Researcher: How does a small protein grip a surface that mixes greasy side chains with charged ones? That is the problem on this mostly helical site of the YlbF family regulator from Senegalia massiliensis.

The target is: MKLLSNSTLDIARELGKTIQDSEEYIEYIKSQEEYYNDSNTMKLKSKLDEKTKLYNKLLVEGQKTDIKNISLEIKELNKKLLKEKKYTNYIKCKSKVEKTIKNVDNILEYYTGISNSKGCNGCKK

The starting 65-residue minibinder is: SKKEFIKKAENTMEIAIALGVTNIDEIVDMFEDFEEEIEEDDEEEKYILLYFVIRAFFYLLFSRP

Structure prediction before any mutation:
Amino acid sequence: MKLLSNSTLDIARELGKTIQDSEEYIEYIKSQEEYYNDSNTMKLKSKLDEKTKLYNKLLVEGQKTDIKNISLEIKELNKKLLKEKKYTNYIKCKSKVEKTIKNVDNILEYYTGISNSKGCNGCKK
Amino acid sequence: SKKEFIKKAENTMEIAIALGVTNIDEIVDMFEDFEEEIEEDDEEEKYILLYFVIRAFFYLLFSRP
Repeated sequence: MKLLSNSTLDIARELGKTIQDSEEYIEYIKSQEEYYNDSNTMKLKSKLDEKTKLYNKLLVEGQKTDIKNISLEIKELNKKLLKEKKYTNYIKCKSKVEKTIKNVDNILEYYTGISNSKGCNGCKK
Repeated sequence: SKKEFIKKAENTMEIAIALGVTNIDEIVDMFEDFEEEIEEDDEEEKYILLYFVIRAFFYLLFSRP
């Protein structure tokens, strides 16, 4: 890093390295590995994703007779998944990193005027 | 113009995402030429460059299936 230059890219590099070296990011990466390597959790998540895709397909097609049963299966799979510690720990650690990132993203959007239309579910902000 | 600068930076961000680079140094290297285009007293272009570099980095932090 040049001492005579405080370039924008040097600032971005320093910010990125600070995040990558942070304890919360390291814990997030560790939790991610534990989550993806846990076969029981992955089996539940895979089933949930499969049923969710089917549910959404049936909604679009307007087939009401099967939707109720699939909705109940999704609800039960969600209950089982929320009991898996590897899943809840992953979500917790991810949320901590996401909060920090959202704060930085909001600051940059304020100063640039560039809108992040996908920064909020169901929001245009 | 500002809009052309933003579009160029956005395209570079999209390329970084497509390549799947997660190291901040590699992402920054892809944006290196943009600093030559920025006027020294143009703070807005500096923030725009920072915005897209950091946004590419943030997107890639969470890019795991």

Modeller: Every structure and binding effect here is computed, not measured. The binder's helix 3 lies along the target's A12, L15, I101 and L108, while its helix 2 faces the target's L9, R13 and K17. Each round is compared with the template, the best design so far. Replacements are always in the binder, and their contact partners are in the target.

Researcher: Should I prioritize V28->D/E44->S/F62->V? In helix 2, V28 rests on L9 and R13. In helix 3, E44 grazes T112, and F62 covers the target's Y28, K94, V97, E98 and I101.

Modeller: No, predicted binding falls sharply, and no reliable pose emerges. A charge against L9 or a much smaller side chain at 62 could be costly, but the effects cannot be separated.

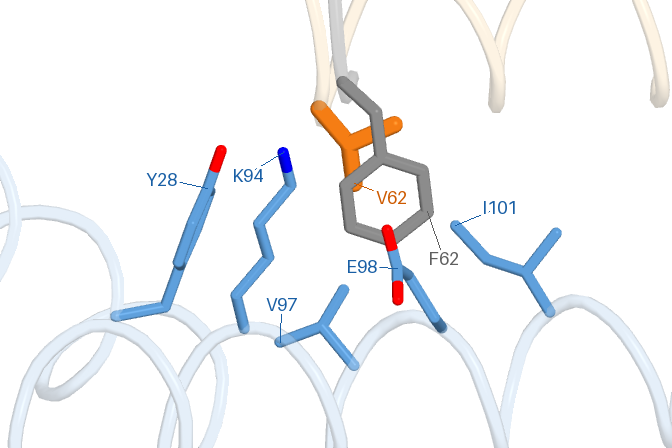
F62->V near the target's Y28, V97 and I101, with the old side chain gray, the new one orange and target residues blue. Throughout, dashed lines are the polar contacts of just the one model drawn; the discussion ignores those that don't recur across predictions.

Researcher: Is R55->H/F57->N/F58->M, all in helix 3, predicted to improve on the template? R55 skims D105 and N116, F57 lies on G16, I19 and Q20, and F58 on I19, I101 and V104.

Modeller: No, it is a step backward. H55 hydrogen-bonds to D105, but N57 makes only glancing contact and M58 misses V104. Thinner nonpolar packing may outweigh the new bond.

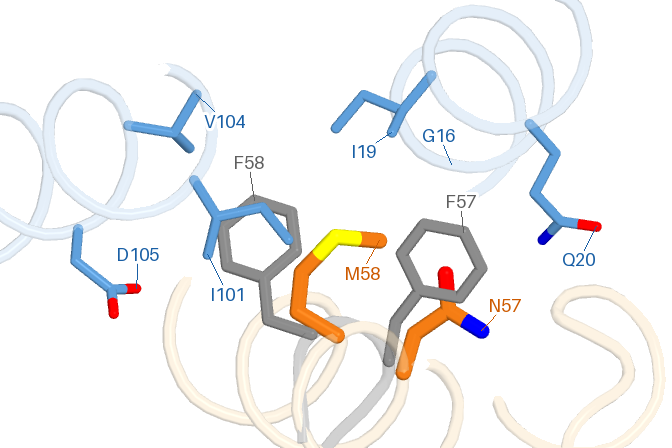
F58->M and F57->N beside the target's G16, I19, Q20, I101 and V104.

Researcher: Would F31->L/E35->D/F52->M raise or lower binding? F31 brushes L9 and F52 sits on I114. E35, in helix 2, hydrogen-bonds to S7 and the backbone of T8 and L9.

Modeller: Lower it greatly, the predictions say, leaving no trustworthy pose. Aspartate is one carbon shorter and may not reach those backbone groups, though the other replacements could contribute.

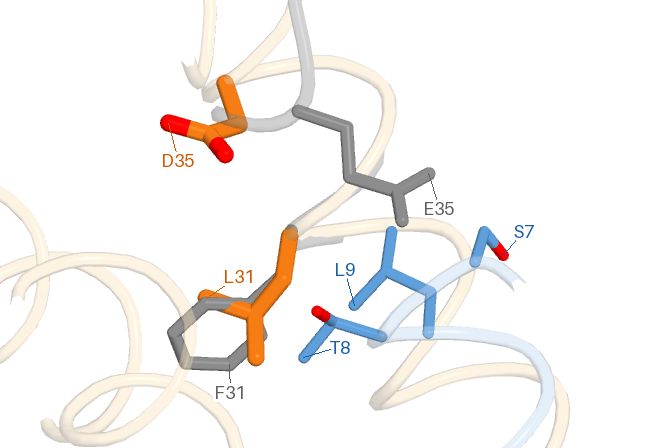
E35->D and F31->L laid onto the template's pose, by the target's S7, T8 and L9.

Researcher: If we make I54->M, do we lose affinity? I54, midway along helix 3, contacts A12, L15 and L108.

Modeller: No, we are predicted to gain it, and this becomes the template. M54 keeps those partners, and the binder's L61 now reaches I101. A flexible, unbranched chain may let the helix settle better, though the contacts barely explain the gain.

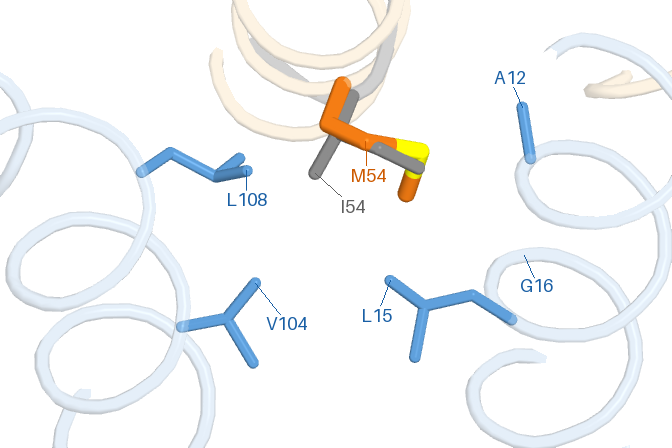
I54->M among the target's A12, L15 and L108.

Researcher: Does D29->K/L49->A/R55->L deserve priority? In this template D29 forms a salt bridge with R13, L49 rests on T8 and L9, and R55 hydrogen-bonds to N116.

Modeller: No, computed binding drops steeply. K29 and A49 hold no lasting contact, L55 only grazes D105, and the binder's E35 loses its backbone bonds. Lysine beside R13 probably turns attraction into repulsion, while alanine gives up packing and leucine cannot replace arginine's hydrogen bond.

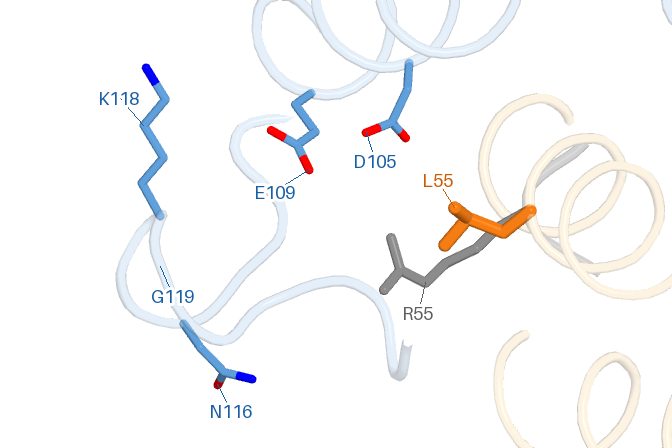
R55->L near the target's D105, N116 and K118.

Researcher: Is Y51->L an improvement? This helix 3 tyrosine lies against L108, T112 and I114.

Modeller: Yes, a predicted improvement, so it is carried forward. L51 keeps all those partners. The binder's I6 now meets I114, its E14 pairs with K118, and its R55 bonds to the I114 backbone. The smaller side chain may let that target loop draw closer.

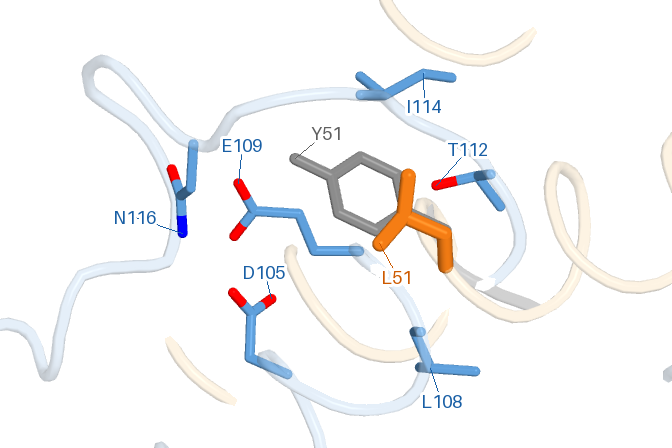
Y51->L beside the target's L108, T112 and I114.

Researcher: Which way would L49->F/Y59->H/L61->F move binding? Along helix 3, L49 touches T8 and L9, Y59 skims K118, and L61 meets the target's Y25 and I101.

Modeller: Far down, most likely. Both phenylalanines keep the leucines' partners, and F61 adds a backbone bond to the target's Y28. However, H59 has no stable contact and the binder's E14 loses K118. The bulkier rings may shift the helix, but the contacts don't account for so large a fall.

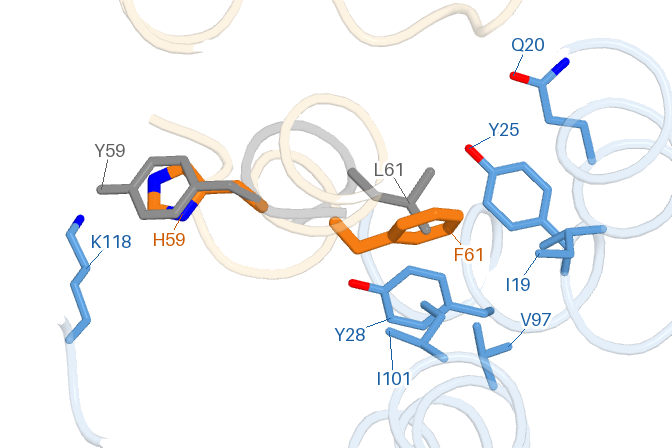
L61->F and Y59->H with the target's Y25, Y28, I101 and K118.

Researcher: Does E32->Q cost affinity? The binder's E32, in helix 2, only brushes L9.

Modeller: No, predicted affinity is kept, and the template stays. Glutamine brushes L9 just as lightly, so this peripheral charge seems to matter little.

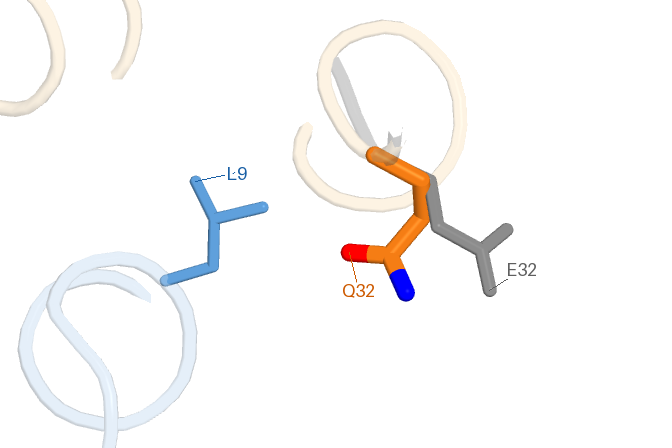
E32->Q next to the target's L9.

Researcher: Should I favor L50->F/L51->A/Y59->F? L50 contacts I11, A12 and L108, L51 contacts L108, T112 and I114, and Y59 grazes K118.

Modeller: There is no particular reason to, as modelled binding is about unchanged. F50 adds T8 and L15, F59 leans on K118, and A51 retains only L108. Gains and losses in packing may cancel. The template is kept.

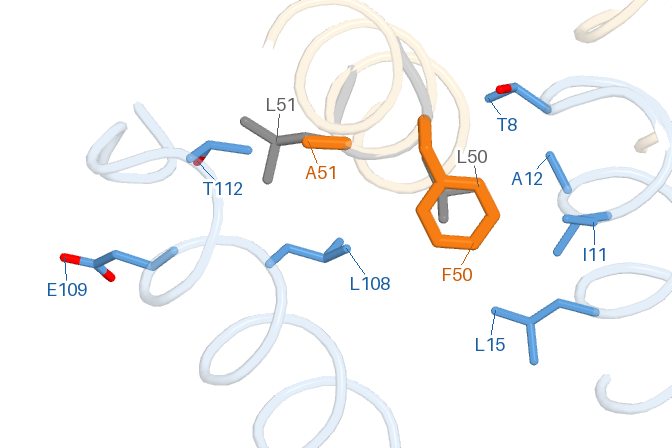
L50->F and L51->A by the target's T8, I11, A12, L15, L108 and T112.

Researcher: Does R55->F improve on the template? R55 now forms a salt bridge with D105, bonds to the backbone of I114 and S115, and rests on N116.

Modeller: No, it is a large predicted step backward. F55 finds no steady partner, and the binder's I6 and E14 lose their hold on I114 and K118. As a lone replacement, it suggests that arginine's charge and hydrogen bonds secure the target's loop, which a phenyl ring cannot do.

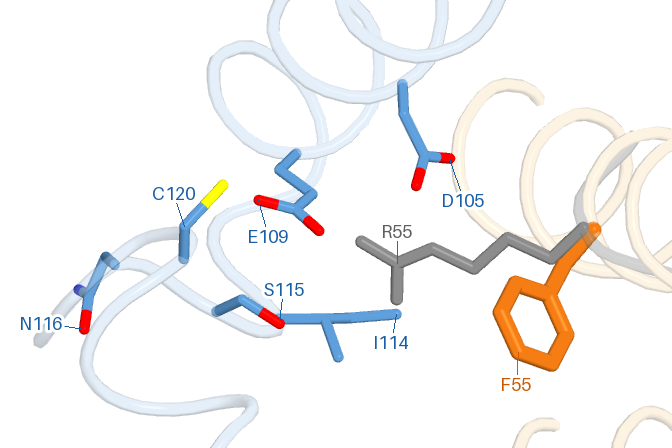
R55->F near the target's D105, I114, S115 and N116.

Researcher: Would F57->I/F62->L/P65->Q raise or lower binding? F57 covers G16, I19 and Q20, and F62 covers the target's Y28, K94, V97, E98 and I101. The terminal P65 has no stable contact.

Modeller: Raise it, most likely, and all three enter the template. I57 only skims A12 and G16. L62 touches E98 and I101 and makes a backbone bond to the target's Y28, while Q65 meets the target's I29 and makes a backbone bond to its Q32. Smaller side chains may let the binder's end seat better, but no single replacement can take the credit.

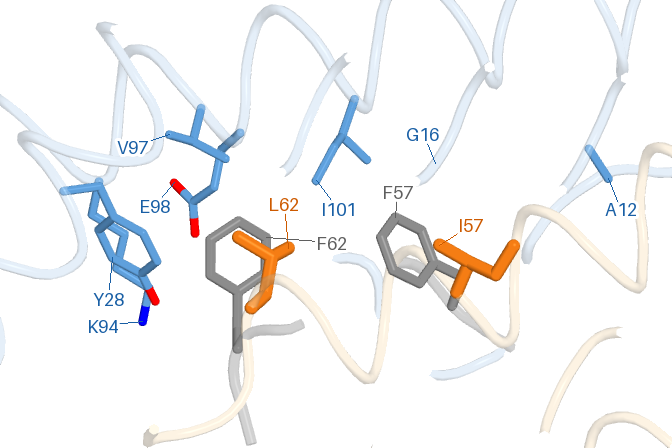
F62->L and F57->I with the target's A12, G16, Y28, E98 and I101.

Researcher: If we make Y47->L/L51->Y/R64->P, do we lose affinity? Y47 lies on Y111, L51 on L108, T112 and I114, and R64, in the tail, on Y36.

Modeller: Yes, predicted affinity falls. L47 hardly reaches Y111, P64 keeps Y36, and Y51 trades T112 for E109. The binder's R55 loses its salt bridge and backbone bonds. That fits the idea that tyrosine at 51 crowds the loop, although it is not isolated here.

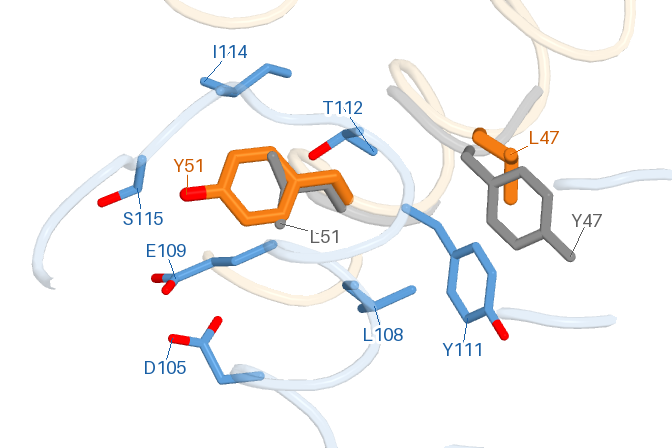
L51->Y and Y47->L by the target's L108, E109, Y111, T112 and I114.

Researcher: Is L61->P one to prioritize? Late in helix 3, L61 now touches the target's I19, Q20 and Y25, with a backbone bond to Y25.

Modeller: No, binding is expected to fall. P61 makes a backbone bond to the target's Y28 but gives up the leucine's packing. Proline also lacks an amide hydrogen, so it probably distorts the end of the helix.

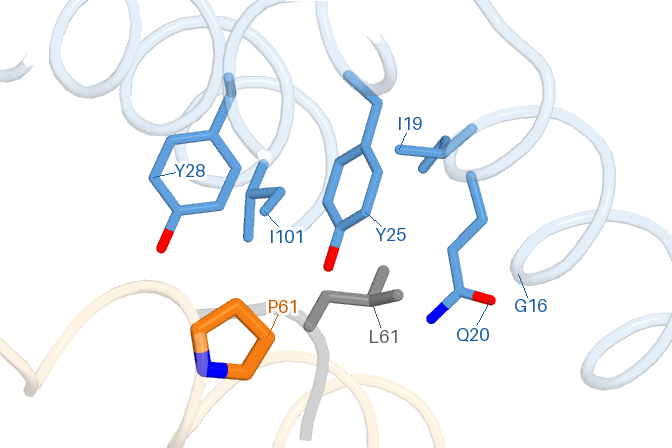
L61->P near the target's I19, Q20, Y25 and Y28.

Researcher: Is L50->M/F58->L/L62->K better than the template? L50 contacts T8, I11, A12 and L108, F58 contacts I101 and V104, and L62 contacts E98, I101 and the target's Y28.

Modeller: No, it is predicted to be far worse. M50 loses A12 and L108, L58 keeps its partners and adds D105, and K62 only skims its surroundings. Weaker central packing and a charge beside I101 are both plausible causes.

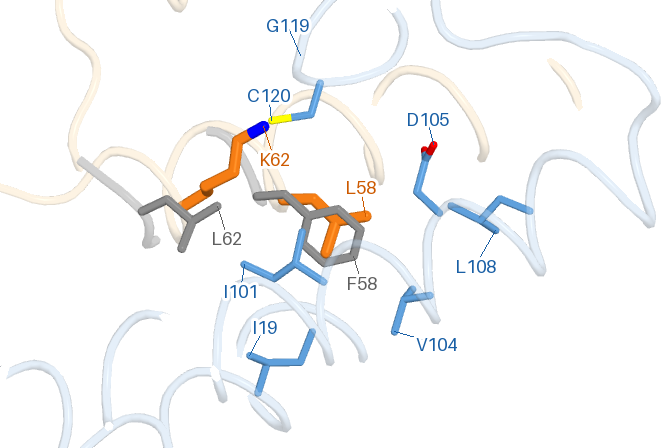
F58->L and L62->K beside the target's I101, V104 and D105.

Researcher: Would D25->N/L50->F/L62->F strengthen or weaken binding? D25, in helix 2, forms salt bridges with R13 and K17. L50 and L62 sit as just described.

Modeller: Weaken it, most likely. N25 keeps only a hydrogen bond to R13, and F50 has the leucine's partners. F62 reaches K94 and V97 but lacks the backbone bond to the target's Y28, and the binder's Q65 loses its contacts. The ring may displace the tail, though that is an inference from a combined change.

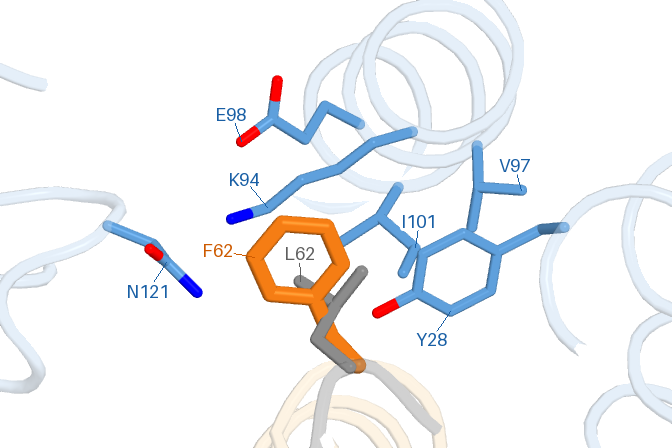
L62->F among the target's Y28, K94, V97, E98 and I101.

Researcher: Do we lose affinity with M54->L? M54 rests on A12, L15 and L108.

Modeller: No, computed affinity holds, and M54 stays. L54 lets go of L108, while the binder's I57, F58 and L62 pick up nonpolar contacts that may compensate. Like methionine, leucine lacks isoleucine's branch next to the backbone, which may be what suits this spot.

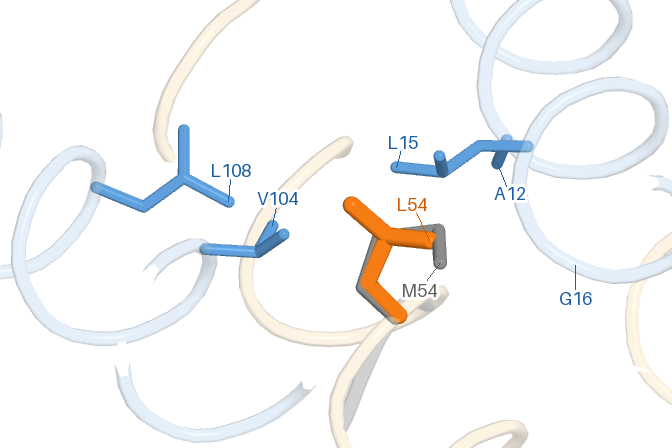
M54->L among the target's A12, L15 and L108.

Researcher: Should I prioritize E35->Q? E35 bonds to S7 and the backbone of T8 and L9, and lies against S7 and L9.

Modeller: Not particularly, since predicted binding is about the same, so E35 remains. Q35 loses the S7 bond but keeps the packing and backbone bonds. Reach seems to matter more than charge, consistent with the poor result for the variant containing aspartate.

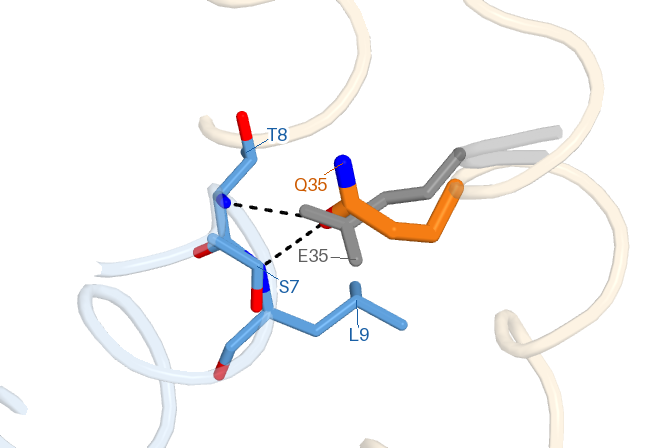
E35->Q by the target's S7, T8 and L9.

Researcher: Is V28->A an improvement? The binder's V28 sits on L9 and R13.

Modeller: No, it is roughly equal in the predictions, and the template stands. A28 keeps R13 and loses L9, while helix 3 gains some packing. Valine's full bulk appears dispensable.

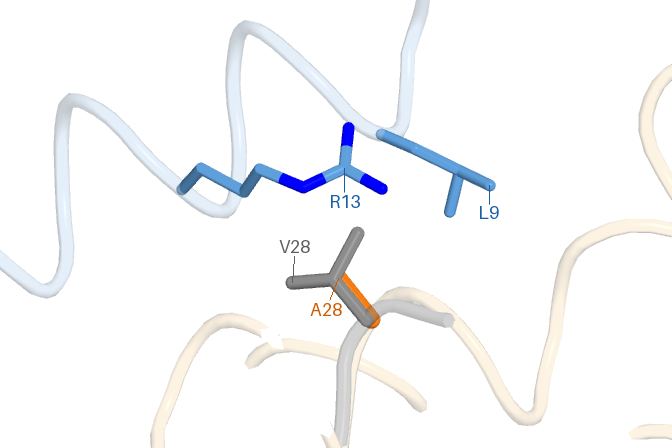
V28->A beside the target's L9 and R13.

Researcher: Would D25->N alone raise or lower binding? D25 pairs with both R13 and K17.

Modeller: Neither, most likely, so D25 stays. N25 hydrogen-bonds to R13, which apparently suffices, perhaps because the binder's D29 offers another charge nearby. The earlier loss with D25->N/L50->F/L62->F therefore probably owes more to the phenylalanines.

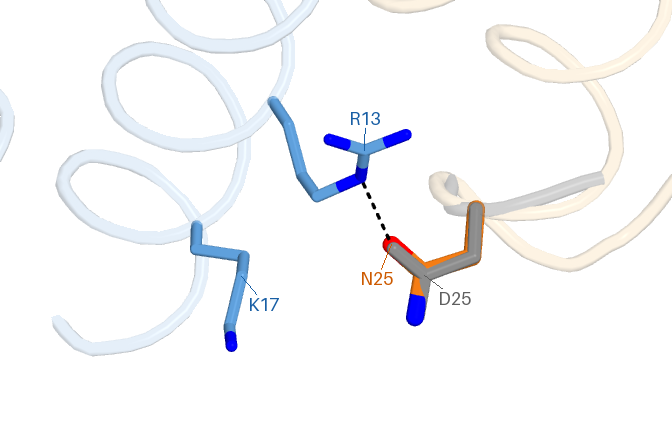
D25->N facing the target's R13 and K17.

Researcher: Which design comes out best, and what does this target want?

Modeller: The best carries I54->M/Y51->L/F57->I/F62->L/P65->Q. It has a confidently modelled interface and is predicted to bind far better than the start.

Its sequence is: SKKEFIKKAENTMEIAIALGVTNIDEIVDMFEDFEEEIEEDDEEEKYILLLFVMRAIFYLLLSRQ

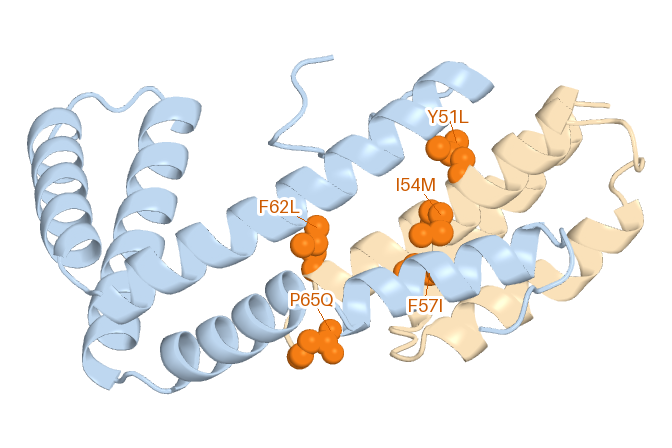
The final complex, with the target pale blue, the binder pale orange and side chains that differ from the start as orange spheres.

Modeller: The predictions favor a nonpolar face on the binder's helix 3, where fit counts for more than bulk. That means methionine or leucine at 54 against the target's A12 and L15, and leucine over tyrosine at 51 beside its L108 and I114. Leucine at 61 covers the target's I19 and Y25. With less certainty, since they change only in combinations, the binder's L49, L50, F58 and L62 are worth keeping, along with I57 and Q65.

Among the binder's polar positions, the predictions favor arginine at 55 for the target's D105 and loop backbone, and glutamate or glutamine at 35 for the backbone of its T8 and L9. Acidic residues at 25 and 29 complement the target's R13 and K17, although the charge at 25 is dispensable, as is that at 32.

The clearest things to avoid are phenylalanine at 55 and proline at 61. The combined rounds also warn against shortening 35, putting lysine at 29, and placing charges at 28 or 62, next to the target's nonpolar side chains.